Design review of a minibinder against a LURP-one-related protein

The target is a LURP-one-related family protein from Bacteroidota, and the sequence used may represent one domain of it. Its binding site combines strands, loops and part of a helix. The binder is a 68-residue miniprotein.

Target sequence: MKIQCTDKKTFELIDGSEKLGHITYDGLFSYSANAVIGKDNYKITPKGIFSSTISVTKDEIEVANLQMNWKGHIIISFPDGKNFILKTTGTFQDKYVLEDENHQKLMLLNPDFNWSKFSYNYDISYDNKQKDILLILLTTYAANYYIAAMSGQM

Starting binder: MTPKEFIEEVLEFMKEEYPSKRSITEEALQALEDGDYETLLDLVDQAGFNSYIIAIVALVIRYEIANN

Modelled complex:
């Protein structure tokens, strides 16, 4: 499965020929976005001007939270107490791995830069037999956020 | 579109949308026109625009530096 950027602010999740959902940013300079899965719409909203905390809401109810920890990892947290950790991996720290709280690797995002559209696509390796589409989309948002927030530190 | 055209398009949009950054954006556009990609990268970083599209601009600038 893969993430394809279509117009610089829309990221579609595709498995074979099937579109499973997408993220659309509110604008080119915005971290605010919507994740769409079928009829479900999730608002992704950064909190505060300097906050590294991001709220995910459905019908104004928080259903997930993203935040960067002091190690530069992004933690995706759900109200049921499940936490997932996004961090860099690979020889050049140029890939993104999502882990559970037990450090089990759930998902690998391999960015592929499209030089004709000046945008990232991602190849996704996903080991869970049940596809959690929201988790995949939030992991994609986190990878984009990491690129945006951390690009000047290397 | 070329790397230069992409960078210019984003900088022109930034200049129009953010008047408080007009001066530094005009300096960046001049550096782009001069082919001074190291100065351009410094100016883009100084502008303090922490967004996905600016990160892509910085990536493209670094690529141009590495290949020249």
């Amino acid at each position: 499965m893969k993430i394809q950027c279509t117009d610089k602010k829309t990221f579609e999740l595709i498995d074979g020929s099937e579109k499973l959902g997408h993220i659309t940013y509110d604008g080119l300079f915005s971290y605010s976005a919507n994740a769409v899965i079928g009829k479900d719409n999730y608002k992704i909203t950064p909190k505060g001007i300097f906050s590294s905390t991001i709220s995910v809401t459905k019908d104004e109810i928080e259903v997930a939270n993203l935040q960067m920890n002091w190690k530069g990892h992004i933690i995706i947290s759900f109200p049921d107490g499940k936490n997932f950790i996004l961090k860099t991996t690979g020889t050049f720290q140029d890939k993104y791995v999502l882990e559970d709280e037990n450090h089990q690797k759930l998902m690998l995002l391999n960015p592929d830069f499209n030089w004709s559209k000046f945008s990232y696509n991602y190849d996704i390796s996903y080991d869970n037999k049940q596809k959690d589409i929201l988790l995949i989309l939030l992991t994609t948002y986190a990878a984009n956020y990491y690129i945006a927030a951390m690009s000047g530190q290397m | 579109m070329t790397p230069k055209e992409f960078i210019e398009e984003v900088l022109e949009f930034m200049k129009e949308e953010y008047p408080s950054k007009r001066s530094i954006t005009e300096e960046a556009l001049q550096a782009l026109e001069d082919g001074d990609y190291e100065t351009l990268l410094d100016l883009v970083d100084q502008a303090g625009f922490n967004s996905y599209i600016i990160a892509i601009v910085a990536l493209v600038i670094r690529y141009e530096i590495a290949n020249n």

On the target, the strands supply Phe11, Phe113, Phe118, Ser119 and Tyr120; the loops supply Lys8, Leu28, Phe29, Tyr31, Trp115 and Lys117; and the helical part supplies Asn144, Ile147, Ala148, Ser151 and Gly152. The binder faces them with its first and fourth helices and nearby loops. Structures and outcomes here are all computed, and none comes from measurement. Each trial mutates the current lead, the best binder up to that point, and is judged against it.

Trial 1. With tyrosines in place of Phe13 and Phe49, the computed effect on binding is negative. In the starting binder, Phe13 on the first helix rests against target Phe29, and loop residue Phe49 just grazes the same ring. The added hydroxyls may be awkward in this nonpolar spot, but the variant has no reliable pose, and the effects of the two mutations cannot be separated.

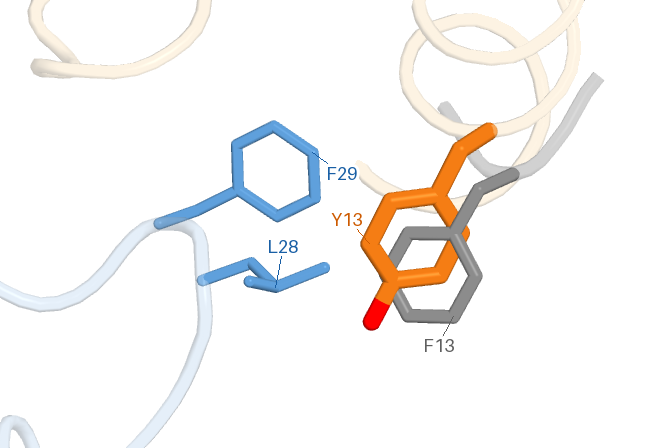
Tyrosine in place of binder Phe13, near target Leu28 and Phe29, with the old side chain gray, the new one orange and target residues blue. These views use one predicted model apiece and draw its polar contacts as dashes; only those that persist from model to model count as bonds in the text.

Trial 2. The form with alanine in place of Val10 is predicted to grip the target less tightly. Val10, on the first helix, only brushes target Phe29, yet the alanine variant cannot be placed with confidence. So light a contact hardly explains the loss; valine's extra bulk may also support the binder's own packing.

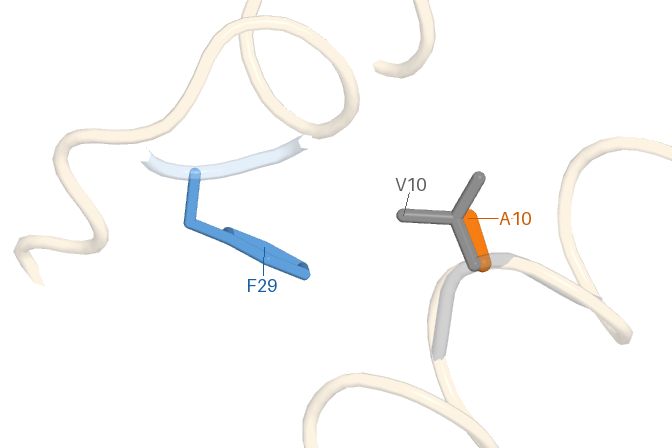
Alanine in place of binder Val10, laid onto the earlier design's pose beside target Phe29.

Trial 3. Methionine in place of Ile56 yields a binder expected to hold about as firmly as the current lead, which stays. From the fourth helix, Ile56 lies against target Phe113, Phe118 and Tyr120. Methionine keeps target Tyr120 and trades the phenylalanines for Ser119, while binder Asn50 settles against target Tyr31. Another hydrophobic side chain of similar size seems acceptable here.

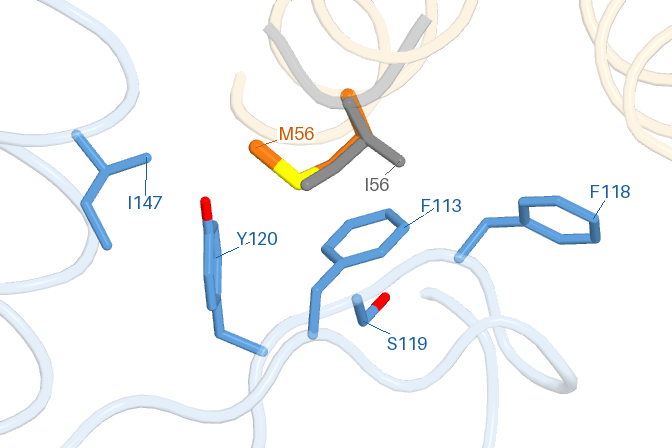
Methionine in place of binder Ile56, with target Phe113, Phe118, Ser119 and Tyr120.

Trial 4. With lysine in place of Ala58, predicted affinity comes out ahead, and this variant becomes the current lead. Ala58, on the fourth helix, has no lasting contact with the target, whereas lysine just reaches target Gly152. Binder Leu59 also gains target Trp115, while binder Val60 loses target Phe113. A long, positive side chain may suit the exposed carbonyls at the end of the target helix, though the contact is too faint to establish that.

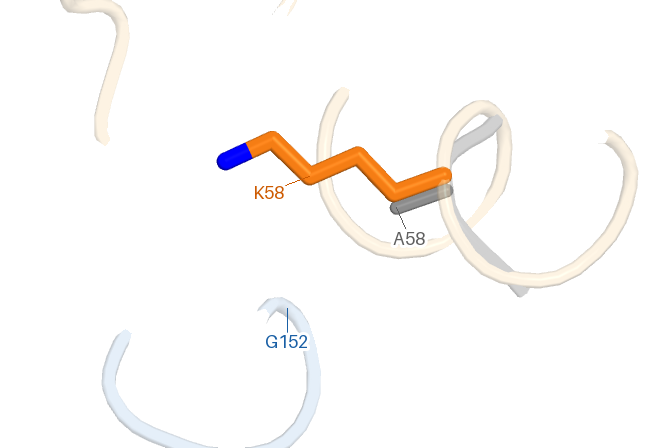
Lysine in place of binder Ala58, near target Gly152.

Trial 5. With glutamine in place of Tyr52 and methionine in place of Ala55, the binder is expected to bind far worse. Tyr52, on the fourth helix, sits among target Phe11, Tyr120, Asn144 and Ile147 and hydrogen-bonds to the backbone of that Tyr120. Binder Ala55 lies against target Ile147. The variant has no dependable pose. Glutamine may leave the ring's space unfilled, methionine may crowd a close fit, or both.

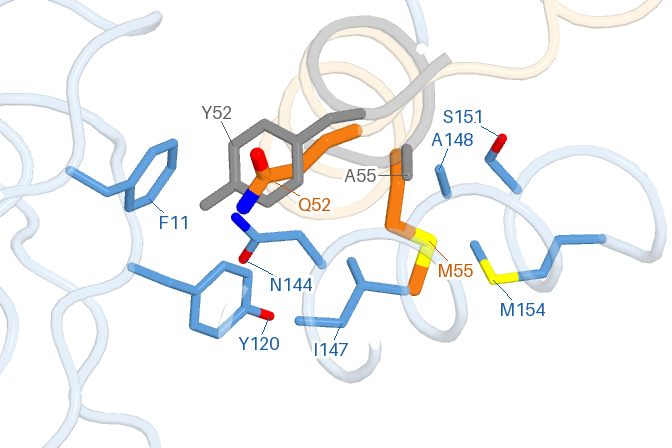
Glutamine and methionine in place of binder Tyr52 and Ala55, with target Phe11, Tyr120, Asn144 and Ile147.

Trial 6. The variant with serine in place of Arg62 is dropped, as it is predicted to bind worse. Arg62 extends from the fourth helix to lie against target Met154 and hydrogen-bond to its backbone. Serine makes no persistent contact, probably because it is too short, and binder Leu59 also parts from target Trp115.

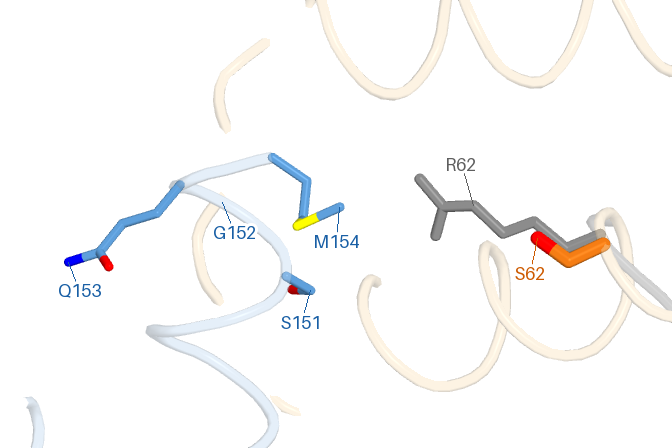
Serine in place of binder Arg62, near target Ser151, Gly152, Gln153 and Met154.

Trial 7. Arginine in place of Met1, together with glutamate in place of Arg62, is computed to be negative for binding. At the binder's N-terminus, Met1 touches target Phe118, whereas arginine brings a positive charge close to target Lys8. Glu62 gives up the hold on target Met154. Binder Phe6 also loses target Lys8, although binder Asn50 gains a hydrogen bond to target Tyr31. Charge repulsion and lost contacts are both plausible causes, and trial 6 suggests that removing Arg62 is costly by itself.

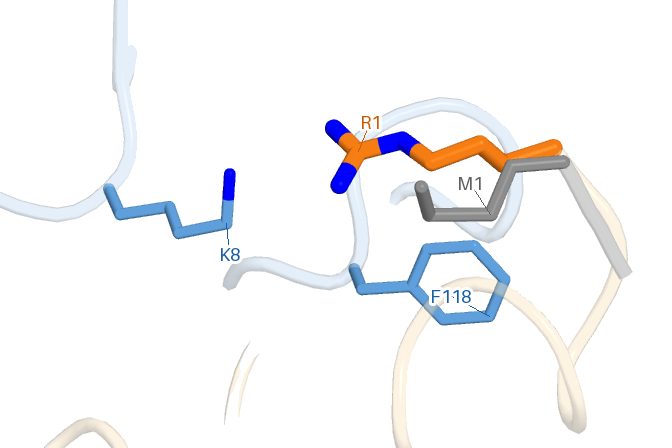
Arginine in place of binder Met1, with target Lys8 and Phe118.

Trial 8. The form with glutamate in place of Ile56 is modelled as gripping far less tightly. It has no trustworthy pose to compare with isoleucine's seat against target Phe113, Phe118 and Tyr120. Since methionine is tolerated, the likely problem is the cost of taking a charged group out of water and burying it among aromatic rings.

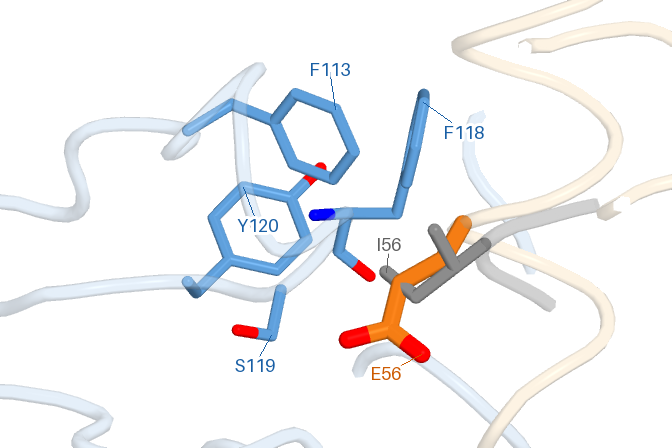
Glutamate in place of binder Ile56, with target Phe113, Phe118 and Tyr120.

Trial 9. Aspartate in place of Ser51 yields a binder predicted to hold far less firmly. Ser51 sits in the loop just before the fourth helix, tucked against target Phe29. The variant's placement is uncertain, but a larger, charged side chain may fit poorly so near a nonpolar ring.

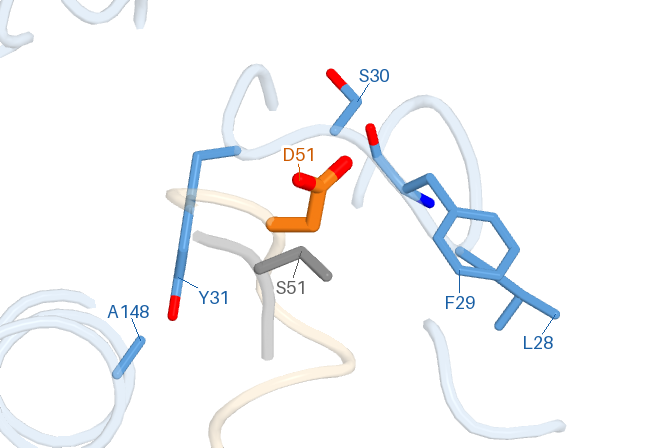
Aspartate in place of binder Ser51, with target Leu28, Phe29, Tyr31 and Ala148.

Trial 10. With leucines in place of Phe6 and Phe49, computed affinity comes out far behind the current lead. Phe6, on the first helix, contacts target Lys8 and Phe118, while binder Phe49 meets target Phe29. No convincing pose emerges for the variant. Leucine stays hydrophobic but lacks a broad, flat face, and this pair does not reveal at which position that might matter.

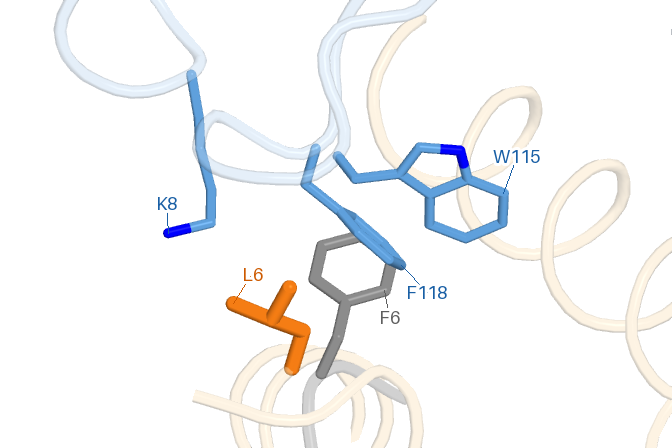
Leucine in place of binder Phe6, with target Lys8, Trp115 and Phe118.

Trial 11. With histidine in place of Tyr52, the binder is expected to bind worse. Tyrosine spans target Phe11, Tyr120, Asn144 and Ile147 and bonds to the target backbone; histidine's contacts cannot be read because the pose is unreliable. Its smaller, more polar ring probably fills the pocket less well, a reading also consistent with the glutamine variant in trial 5.

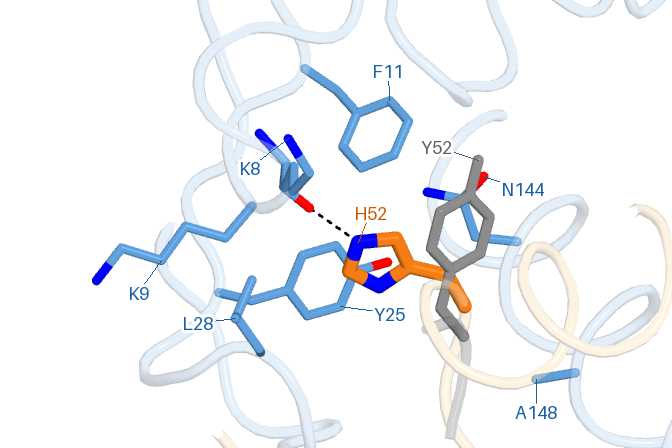
Histidine in place of binder Tyr52, with target Lys8, Phe11, Tyr25 and Asn144.

Trial 12. The variant with phenylalanine in place of Tyr18 and valine in place of Phe49 is a keeper: it is predicted to bind far better and becomes the current lead, retaining Lys58. Both loop positions touch target Phe29 before and after, and binder Val10 and Glu17 now close against that ring too. Removing a hydroxyl and trimming a bulky side chain may let the binder wrap it more snugly. Neither mutation can be credited alone.

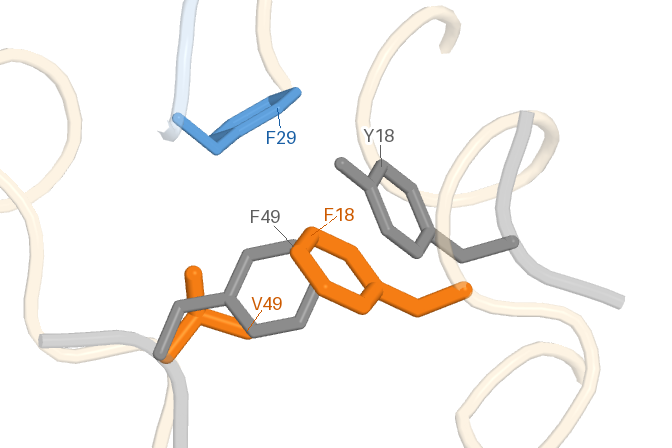
Phenylalanine in place of binder Tyr18 and valine in place of binder Phe49, around target Phe29.

Trial 13. Aspartate in place of Ser51, now computed on the updated lead, is strongly negative for binding. Like serine, aspartate touches target Phe29, and it adds a backbone hydrogen bond to target Ser151, but binder Val10 loses its contact with the ring. Together with trial 9, this suggests a penalty for burying charge here that an extra hydrogen bond does not repay.

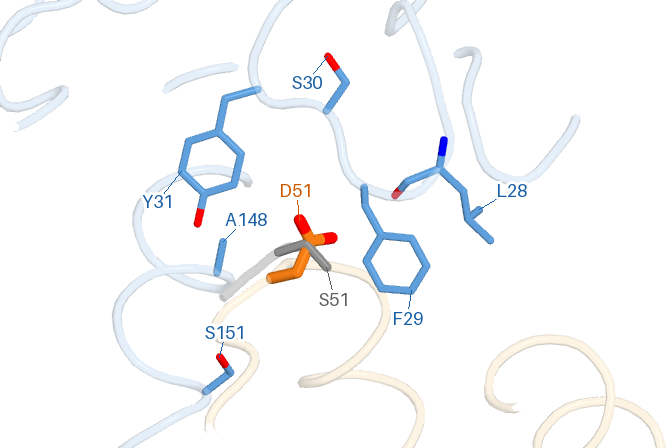
Aspartate in place of binder Ser51, with target Phe29, Tyr31, Ala148 and Ser151.

Trial 14. The form with isoleucine in place of Phe6 is predicted to grip far less tightly. Isoleucine keeps target Phe118 but loses target Lys8. Binder Met1 and Pro3 come away from target Phe118, and binder Asn50 loses its backbone hydrogen bond to target Tyr31. New contacts, from binder Ala55 to target Ala148 and binder Val57 to target Phe118, do not compensate. Exchanging a flat ring for a shorter, branched side chain appears to shift how the binder sits.

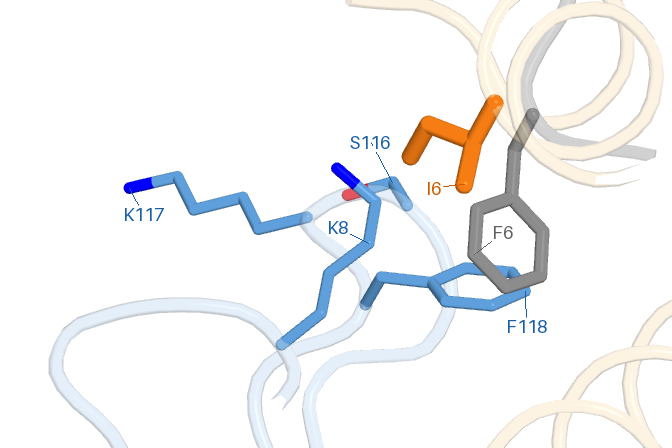
Isoleucine in place of binder Phe6, with target Lys8, Lys117 and Phe118.

Trial 15. Tyrosine in place of Phe6 and glutamine in place of Ile56 yield a binder expected to hold far less firmly. Tyr6 retains target Lys8 and Phe118, while Gln56 keeps target Phe113 and Tyr120 but loses Phe118. Binder Tyr52 leaves target Asn144 and Tyr120, hydrogen bond included, for target Tyr25 and a bond to the backbone of target Lys8. Given trial 8, polarity at position 56 is the likelier cause, although the mutations are not separated.

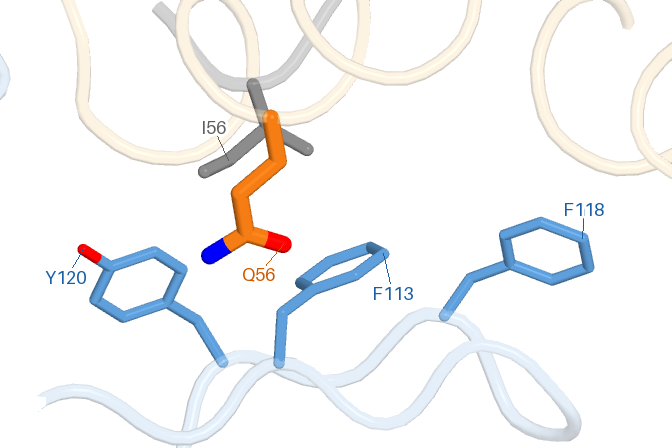
Glutamine in place of binder Ile56, with target Phe113, Phe118 and Tyr120.

Trial 16. With tyrosine in place of Val49, modelled affinity comes out behind. Tyrosine preserves valine's contact with target Phe29 and adds a hydrogen bond to its backbone, while binder Leu59 gains target Tyr120. These contacts do not explain the decline. A compact residue may simply fit this loop better, as trials 1 and 12 also hint; the leucine in trial 10 cannot be judged apart from its partner mutation.

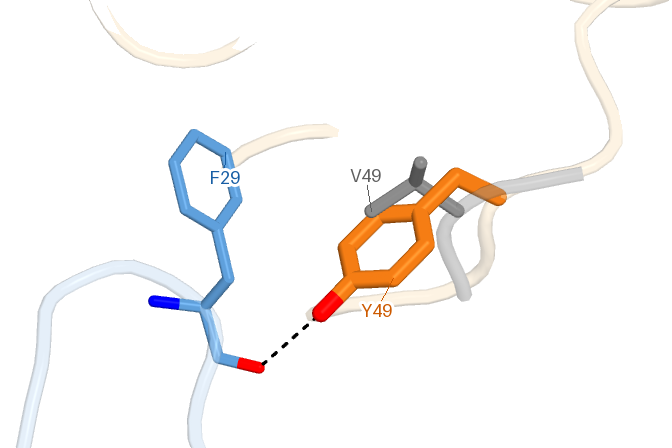
Tyrosine in place of binder Val49, beside target Phe29.

Trial 17. With tryptophan in place of Phe6, the binder is predicted to bind better and becomes the current lead. Tryptophan lies against target Phe118 but no longer touches target Lys8. Binder Tyr52 gains a hydrogen bond to target Ser119, binder Leu59 exchanges target Trp115 for Tyr120, and binder Met1 and Ile56 lose target Phe118. The broader ring may cover that phenylalanine more effectively, though the adjustments along the fourth helix could also contribute.

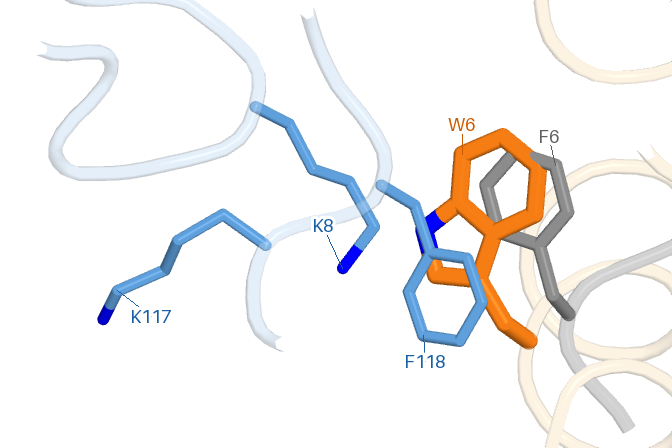
Tryptophan in place of binder Phe6, with target Lys8, Lys117 and Phe118.

Trial 18. The variant with tyrosine in place of Glu9 is dropped for weaker predicted binding. Glu9, on the first helix, forms a salt bridge with target Lys8, whereas tyrosine merely leans on it. Binder Ile53 also loses that lysine, while binder Ile56 regains target Phe118. Charge pairing seems to be worth more here than added aromatic surface.

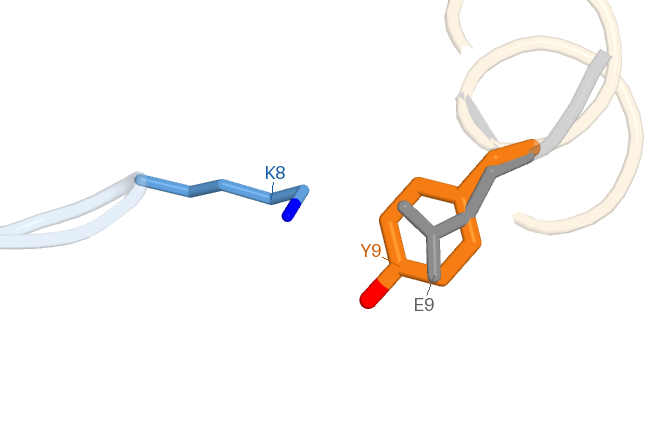
Tyrosine in place of binder Glu9, beside target Lys8.

Trial 19. With asparagine in place of Ile56 and methionine in place of Tyr63, the computed effect is strongly negative. Asparagine keeps target Phe113 and hydrogen-bonds to the backbone of target Phe118, but both it and binder Leu59 lose target Tyr120. Further along the fourth helix, Met63 meets target Trp115 as tyrosine does. A short polar residue in the aromatic patch is again the suspect, though losing the ring at position 63 may share the blame.

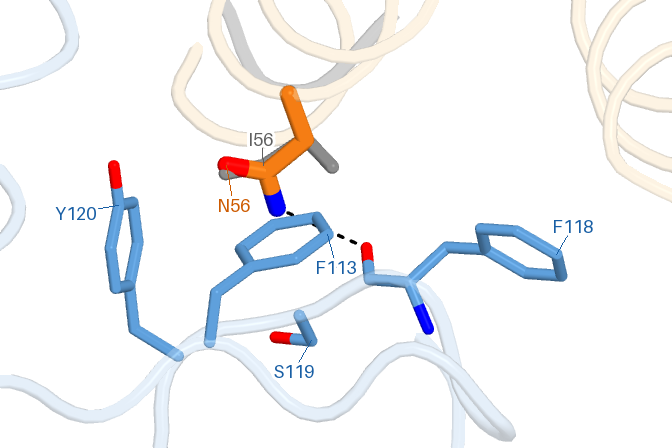
Asparagine in place of binder Ile56, with target Phe113, Phe118, Ser119 and Tyr120.

The best design overall is the lead from trial 17. It carries tryptophan in place of Phe6, phenylalanine in place of Tyr18, valine in place of Phe49 and lysine in place of Ala58. It is predicted to bind far better than the start, and its interface is modelled with confidence.

Final binder: MTPKEWIEEVLEFMKEEFPSKRSITEEALQALEDGDYETLLDLVDQAGVNSYIIAIVKLVIRYEIANN

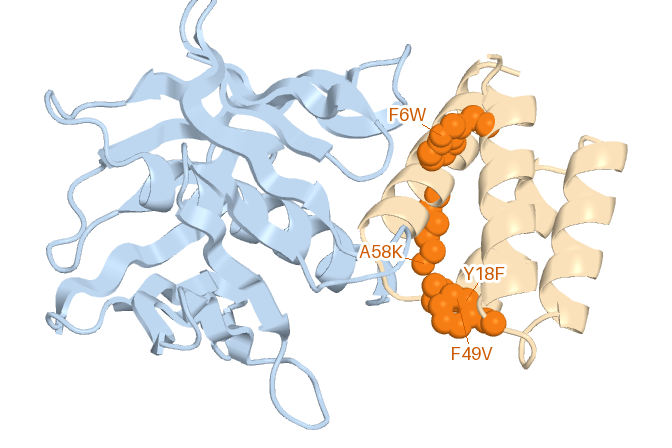
The whole final complex, with the target pale blue, the binder pale orange and side chains that differ from the start as orange spheres.

The predictions favor a binder that encloses target Phe29 in a close, mostly nonpolar cup. Binder Val10, Phe13, Met14, Glu17, Phe18, Val49, Ser51, Ile53 and Ile54 line it. Phe18 and Val49 are favored as a pair, valine is preferred to alanine at position 10, and small, neutral serine is much preferred to aspartate at 51.

Over the target's strands, they favor a large aromatic at binder position 6, with tryptophan the best tried, a tyrosine at 52 that both fills its pocket and hydrogen-bonds, and isoleucine or methionine at 56. Binder Leu59, Val60 and Tyr63 extend this hydrophobic face toward target Phe113 and Trp115, though none is tested alone. At the edges, the preference is for charged binder residues with partners in reach: Glu9 for target Lys8, Lys58 for the backbone of target Ser151, and Arg62, although its contact with target Met154 is not a steady feature of the final model.

The changes to avoid, on these predictions, are negative charge at binder positions 51 and 56, probably polar amides at 56, loss of the ring at 6, smaller polar residues at 52, tyrosine at 49, and removal of Glu9 or Arg62. Several variants gain a hydrogen bond and still fall behind, so the models appear to favor close hydrophobic fit first, with polar contacts added where they leave it intact.